The target is the toxin Doc from Eubacteriales, and the binder is a nanobody.

Target sequence: MKYITVDYILKLHARLIRTTGGTSGVRDLEILESSVENSKATFCGQDLYPTIESKCANICFNIIKNHAFVDGNKRTGIYVMLVLLEYNDIKIRFSQNELVNFAIDIASSKIDQENVVNWIKSHEKGTF

Starting nanobody: QVQLVETGGGLVQPGGSLRLSCAASGFTFKRYLMGWARQVPGKGLEWVSYIDINGNAGYQSSVKGRFTISRDNAKSTVYLQMNSLKPEDTAVYYCARAGYGGGSESRRSSKEYWGQGTQVTVSS

Here is the predicted structure of the unmutated complex.
């Protein structure tokens, strides 16, 4: 899987705060690094997040739930996921209302990480 | 000097319960995915359960619904609650810290770290 850097995520967050409002700043840079690195975890010699969808879902979930930023964790987690999916040639289709509701459901713990993976898969475009 | 020390193994009858504990030291525990694997007599090492930095857990199909993994980041400890134990659960259980892929761009070791193991015997 192709990854983006922590520096790029910081720039994405800053742009999101600038354009959509909220308080700037990183609460914990090490938690942000861990939120990305956890998607690379192996156990008993096996990749625990073996698919692009599972890795992107894990990163999104971690950023939202670990509160790496002072503000904008939902927006940042979602947009990092979308950037990573695009960078890895996974095309998804959704309305803005679907995306907002999805982000709220993650943050409020209505859906778990497996539900995030399923959400991505259910929104994938087929061939073309 | 990463150290993982398992406790709580023993002899139990079928249908019984045990709780395994793994005390961790030598690293920032809360940042790492932790797990349990087991060495069944006559078989290779197999994963049992893992728990990520957010508390999300995965389970091997043979233990799902019977075993529960949990973590206490304040105590740097991971647990495995084992209920409805069966003779086929007899094994040496190992606590482990995940390895991390990513080659030269990874900020973490690709090495998995393991405890010494604790024996669980399920027998009538």
């Amino acid at each position: 899987m192709k990854y983006i850097t922590v520096d790029y995520i910081l720039k994405l967050h800053a742009r999101l705060i600038r354009t959509t409002g909220g308080t700037s700043g990183v609460r914990d840079l090490e938690i942000l690094e861990s939120s990305v690195e956890n998607s690379k975890a192996t156990f008993c010699g096996q990749d625990l997040y073996p698919t692009i969808e599972s890795k992107c879902a894990n990163i999104c979930f971690n950023i939202i739930k670990n509160h790496a930023f002072v503000d904008g964790n939902k927006r940042t987690g979602i947009y990092v996921m979308l950037v990573l999916l695009e960078y890895n040639d996974i095309k998804i289709r959704f309305s803005q209302n679907e995306l907002v509701n999805f982000a709220i459901d993650i943050a409020s713990s209505k859906i778990d990480q497996e539900n995030v993976v399923n959400w991505i898969k259910s929104h994938e475009k087929g061939t073309f | 000097q990463v150290q993982l020390v398992e406790t709580g193994g023993g002899l139990v009858q079928p249908g019984g319960s045990l709780r395994l504990s793994c005390a961790a030291s030598g690293f920032t525990f809360k940042r790492y995915l932790m797990g349990w694997a087991r060495q069944v007599p006559g078989k290779g090492l197999e994963w049992v359960s893992y728990i990520d930095i957010n508390g999300n857990a995965g389970y091997q199909s043979s233990v799902k619904g019977r075993f529960t993994i949990s973590r206490d980041n304040a105590k740097s400890t991971v647990y495995l609650q084992m209920n409805s134990l069966k003779p086929e659960d007899t094994a040496v259980y190992y606590c482990a810290r995940a390895g991390y892929g990513g080659g030269s761009e990874s900020r973490r070791s690709s090495k998995e770290y393991w405890g010494q193991g604790t024996q669980v015997t399920v027998s009538s």

The site on Doc combines a polar helical surface, including Glu30, Ser34, Glu37, Asn38, Asn62 and Asn66, with a loop running from Ala41 to Tyr49. Numbering is sequential along each chain and follows no antibody scheme. All structures and binding changes here are computed, not measured. Each candidate is made from the best design so far and compared with it.

Q: Is asparagine in place of Gly99, in CDR3, tolerated without loss of affinity?

A: No, predicted affinity is lost. Asparagine keeps the backbone-to-backbone hydrogen bond with target Thr42, but the binder's Tyr50, Ile53 and Asn54 each lose some packing. Fitting a side chain here may disturb CDR2, despite new contacts elsewhere. Glycine stays.

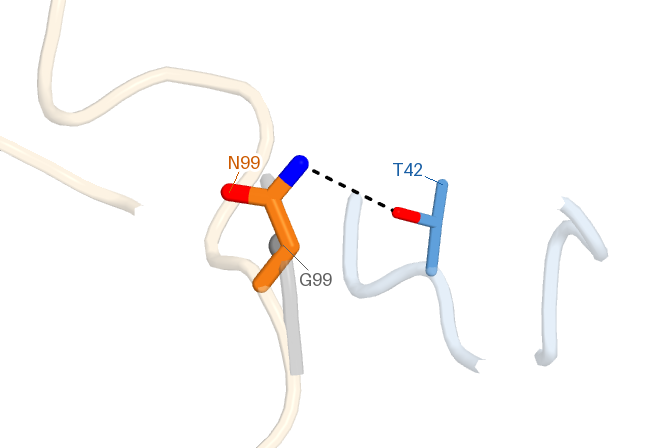
Asparagine in place of Gly99 beside target Thr42, with the old residue gray, the new one orange and the target blue. Only one of the repeated predictions is pictured each time, with dashes for its possible hydrogen bonds; some don't hold up in repeat predictions, and the text doesn't count them.

Q: Do serine in place of Asp52, glutamine in place of Asn54 and aspartate in place of Glu112 impair binding?

A: Yes, predicted binding is impaired. In CDR2, hydrogen bonds to target Tyr49, Asn62 and Asn66 disappear, though Gln54 finds Ser34. In CDR3, the shorter Asp112 still bonds to the backbone of target Cys44 and Gly45 but no longer reaches Thr42 or Phe43. The whole nanobody shifts, and no single swap can be blamed.

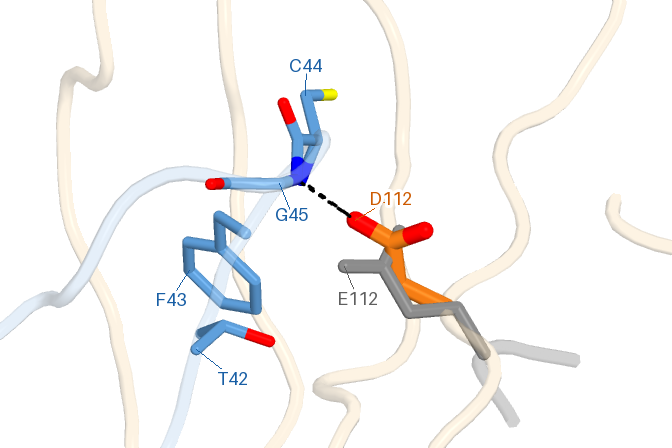
Aspartate in place of Glu112, with target Thr42, Phe43, Cys44 and Gly45.

Q: Is there any binding benefit from asparagine in place of Asp52, glutamate in place of Asn54 and threonine in place of Arg108?

A: None; the set is a predicted liability. Both CDR2 positions lose their hydrogen bonds. In CDR3, the short, neutral threonine gives up arginine's salt bridge to target Glu33 and its bond to Ser34.

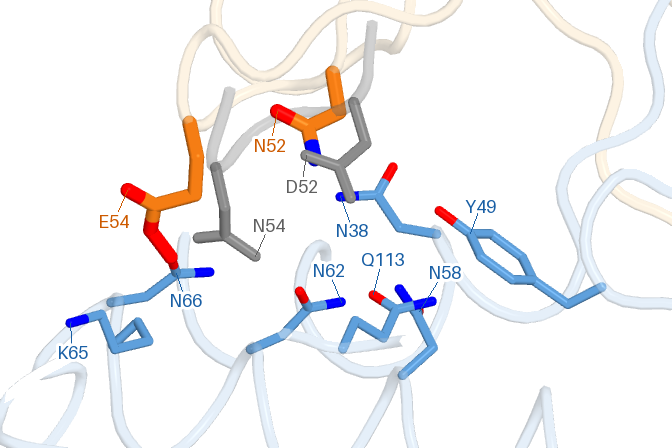
Glutamate in place of Asn54 and asparagine in place of Asp52, with target Tyr49, Asn62 and Asn66.

Q: Is aspartate in place of Asn56, in CDR2, tolerated?

A: Yes, and predicted affinity even improves. Similar in shape to asparagine, aspartate still rests against target Phe61 and adds a hydrogen bond to Gln113, whose amide plausibly suits a carboxylate partner. The binder's Asp52 also switches from target Tyr49 to Gln113. The swap is carried forward.

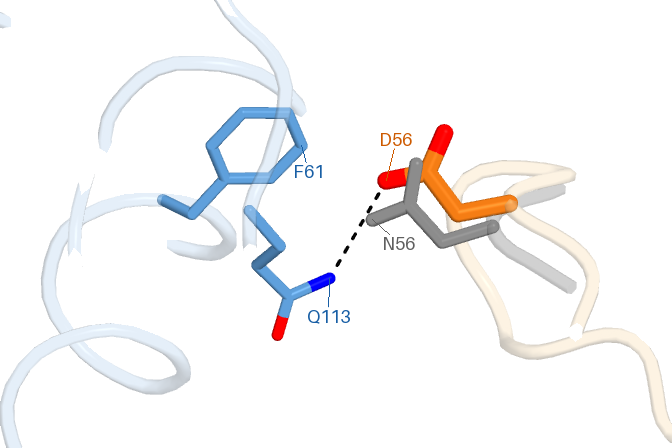
Aspartate in place of Asn56, with target Phe61 and Gln113.

Q: Do arginine in place of Lys30 and phenylalanine in place of Asn54 impair binding?

A: No, they improve modelled binding. In CDR1, arginine forms a salt bridge with target Glu30, where lysine had no lasting partner. Position 54 trades a hydrogen bond to target Asn62 and contact with Phe61 for packing across Ser34, Ser35, Asn62 and Asn66. A flat ring may cover this uncharged polar patch well, though either swap could supply the gain. Both are kept.

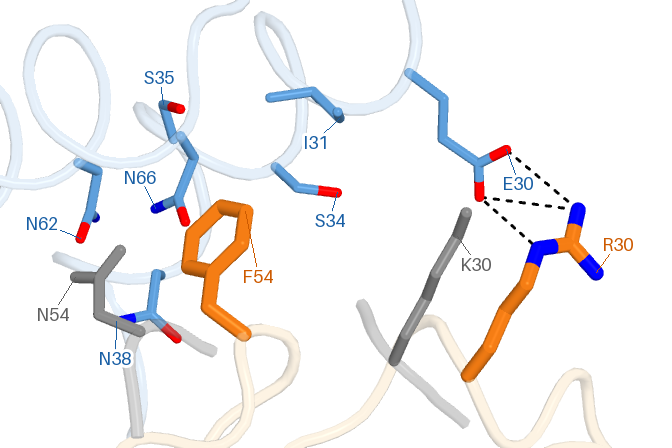
Phenylalanine in place of Asn54 and arginine in place of Lys30, with target Glu30, Ser34, Ser35, Asn62 and Asn66.

Q: Does any benefit come from isoleucine in place of Tyr50 and methionine in place of Phe54?

A: None; this CDR2 pair is expected to weaken binding. Isoleucine meets target Phe43 and Leu48 as tyrosine did, but methionine retains only Asn66 from the patch under the ring. That reduced coverage is a plausible cause.

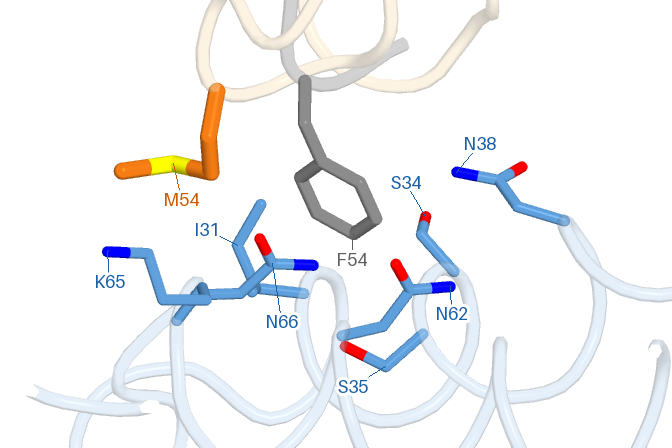
Methionine in place of Phe54, with target Ser34, Ser35, Asn62 and Asn66.

Q: Is asparagine in place of Gly103, in CDR3, tolerated?

A: Yes, with predicted affinity about unchanged. Glycine has no regular partner, and asparagine only grazes target Lys40. A new hydrogen bond from the binder's Ser104 to target Glu37 brings no evident advantage, so glycine remains.

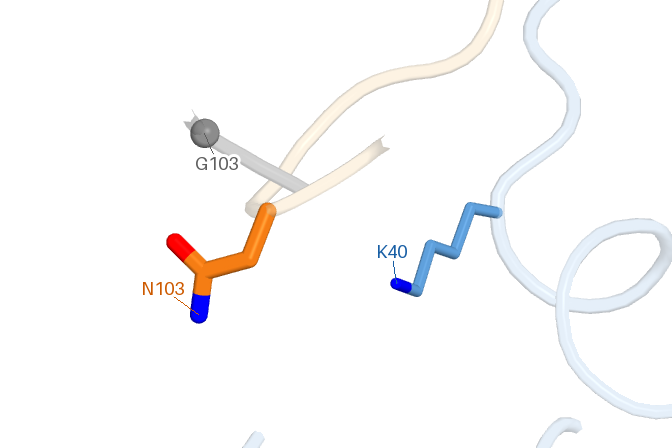
Asparagine in place of Gly103, with target Lys40.

Q: Is binding impaired by lysine in place of Arg30, aspartate in place of Ala96 and glycine in place of Ser106?

A: Yes, computed binding suffers. Lysine loses the salt bridge to target Glu30, and glycine removes a CDR3 hydrogen bond to target Glu37. Asp96, also in CDR3, gains a bond to the backbone of target Cys44 but sets a charge against the hydrophobic Phe43, which may be costly.

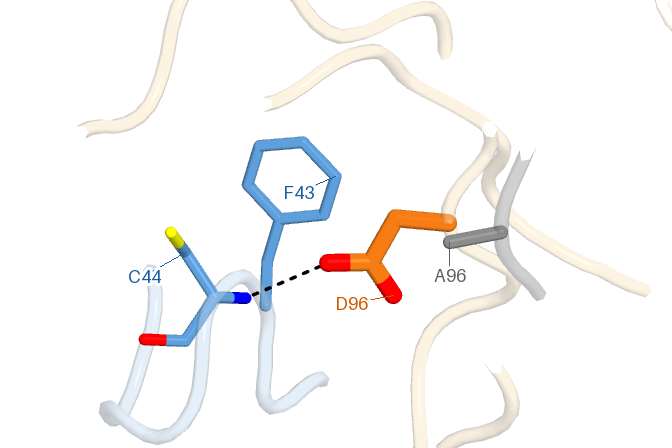
Aspartate in place of Ala96, with target Phe43 and Cys44.

Q: Is there any binding benefit from arginine in place of Tyr100, in CDR3?

A: None. Alone, it is a predicted liability. Tyrosine lies against target Glu37, Lys40 and Ala41, whereas arginine here meets only Glu37 and forms no salt bridge. The binder's Asp52 also loses its current hydrogen bond, to target Asn38. Packing seems to be surrendered without a charge pair in return.

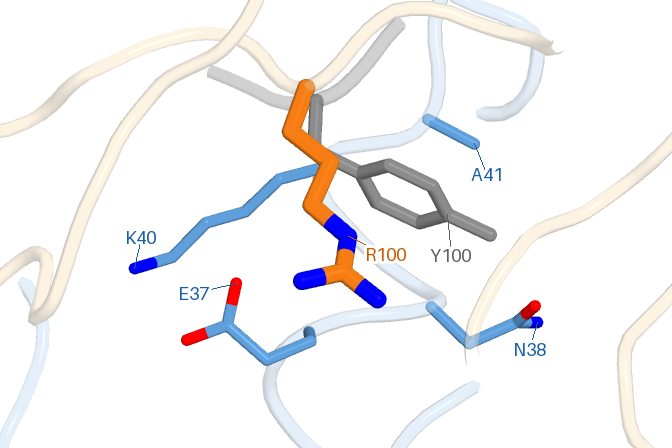
Arginine in place of Tyr100, with target Glu37, Asn38, Lys40 and Ala41.

Q: Are arginine in place of Phe54 and leucine in place of Ala96 tolerated?

A: No, modelled affinity falls. Arginine hydrogen-bonds to target Asn62 and Asn66, but leaves Ser34 and Ser35 and lies against Lys65, where like charges may repel. Leucine adds bulk while meeting only target Phe43, as alanine does. Either swap could be responsible.

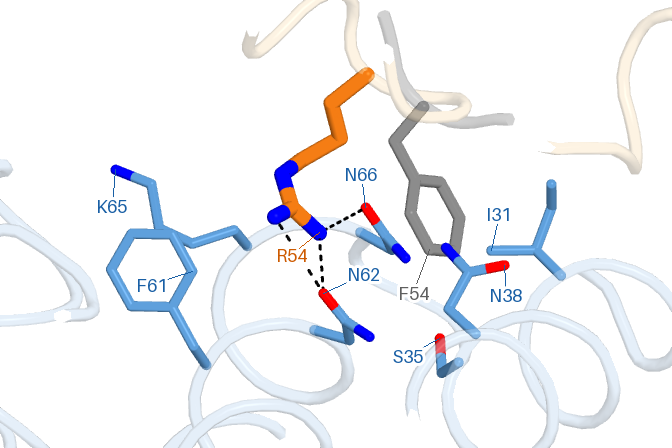
Arginine in place of Phe54, with target Phe61, Asn62, Lys65 and Asn66.

Q: Do threonine in place of Gly102 and leucine in place of Glu112, both in CDR3, impair binding?

A: Yes, binding is predicted to weaken. Glutamate hydrogen-bonds to target Thr42 and the backbone of Phe43, Cys44 and Gly45, which leucine's hydrocarbon side chain cannot do. Position 102 loses only a faint touch on target Lys40, so the missing carboxylate is the likelier cause.

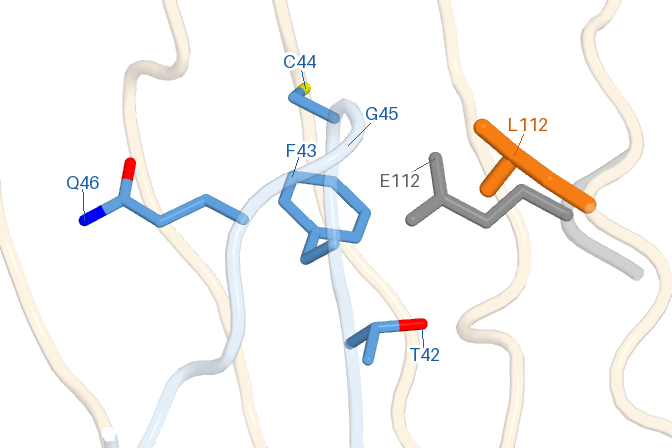
Leucine in place of Glu112, with the target loop from Thr42 to Gln46.

Q: Is anything gained from proline in place of Ile53 and asparagine in place of Phe54?

A: No, this CDR2 pair lowers predicted affinity. Proline abandons isoleucine's packing against target Ser34 and merely brushes Asn38. Asparagine bonds to target Asn62 and Asn66 but leaves Ser34 and Ser35, suggesting that these bonds do not repay the lost packing.

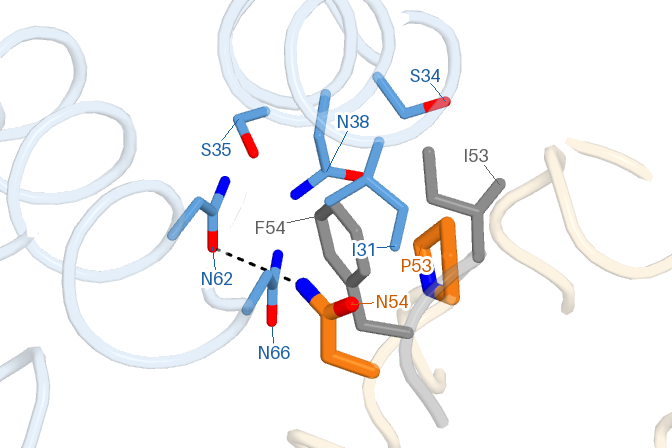
Asparagine in place of Phe54 and proline in place of Ile53, with target Ser34, Asn38, Asn62 and Asn66.

Q: Are isoleucine in place of Leu33 and histidine in place of Tyr100 tolerated without loss of affinity?

A: No, computed affinity drops. In CDR1, isoleucine preserves the contact with target Leu48. The smaller histidine ring keeps target Glu37 and Ala41 and bonds to Asn38, but loses Lys40. Indirect effects may also matter: the binder's Arg30 loses its salt bridge, and Asp52 its hold on target Asn38.

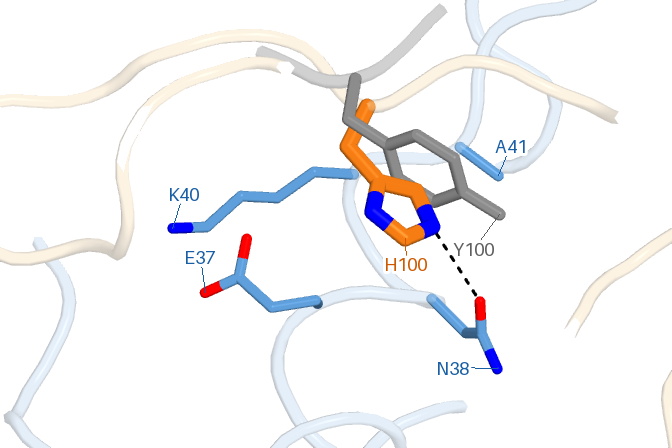
Histidine in place of Tyr100, with target Glu37, Asn38, Lys40 and Ala41.

Q: Does lysine in place of Arg31, in CDR1, impair binding?

A: No; predicted binding is left essentially intact. Arginine's salt bridge with target Glu33 gives way to a glancing contact with Glu30, so that bridge apparently contributes little here. Arginine is retained.

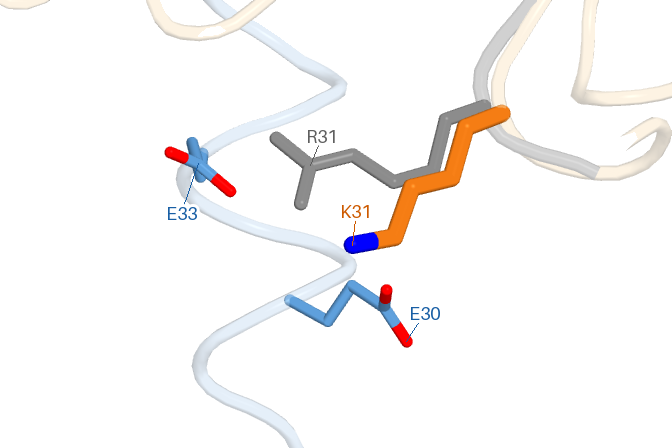
Lysine in place of Arg31, with target Glu30 and Glu33.

Q: Is there any binding benefit from valine in place of Leu33, arginine in place of Tyr100 and serine in place of Gly101?

A: Yes, a predicted benefit. Valine moves its contact from target Leu48 to Ala41, which position 100 vacates. Arginine now lies along target Glu37 and Lys40 and forms a salt bridge with Glu37. Serine keeps glycine's backbone pairing with target Lys40, while its hydroxyl adds bonds to that backbone and to Asp47. Since arginine alone fares worse, its companions may either position it better or outweigh its cost. All three swaps are kept.

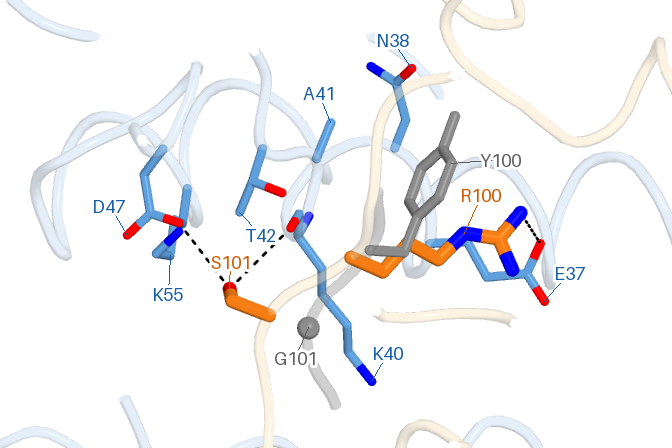
Arginine in place of Tyr100 and serine in place of Gly101, with target Glu37, Lys40, Ala41 and Asp47.

The best design overall carries Arg30, Val33, Phe54, Asp56, Arg100 and Ser101. It is predicted to bind far better than the starting nanobody, and its interface is modelled with confidence.

Final sequence: QVQLVETGGGLVQPGGSLRLSCAASGFTFRRYVMGWARQVPGKGLEWVSYIDIFGDAGYQSSVKGRFTISRDNAKSTVYLQMNSLKPEDTAVYYCARAGRSGGSESRRSSKEYWGQGTQVTVSS

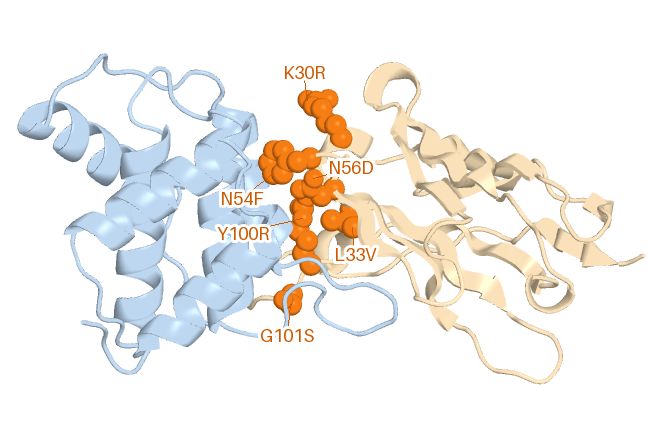
The final complex, with the target pale blue, the binder pale orange and side chains that differ from the start as orange spheres.

Q: What does this target want from a binder?

A: At the target's loop, the predictions favor a carboxylate with the reach of the binder's Glu112, bonding from Thr42 to Gly45. Around it, the binder's hydrophobic Trp47, Tyr50, Ala96 and Trp114 meet target Phe43 and Cys44. Small CDR3 residues, Gly99 and Ser101, pair their backbones with target Thr42 and Lys40.

On the helices, the predictions favor an aromatic ring at binder position 54 over the serine and asparagine patch, with Ile53 and Asp52 engaging target Asn38. Arginines at 30 and 100 pair with target Glu30 and Glu37, though the one at 100 is favored only alongside the binder's Val33 and Ser101. Aspartate at 56 helps as a single swap, even though its contacts do not persist in the final model.

The predictions argue against asparagine at binder position 99 and, on the evidence of combined swaps, against a shorter or nonpolar residue at 112 and against giving up the ring at 54, even in exchange for hydrogen bonds.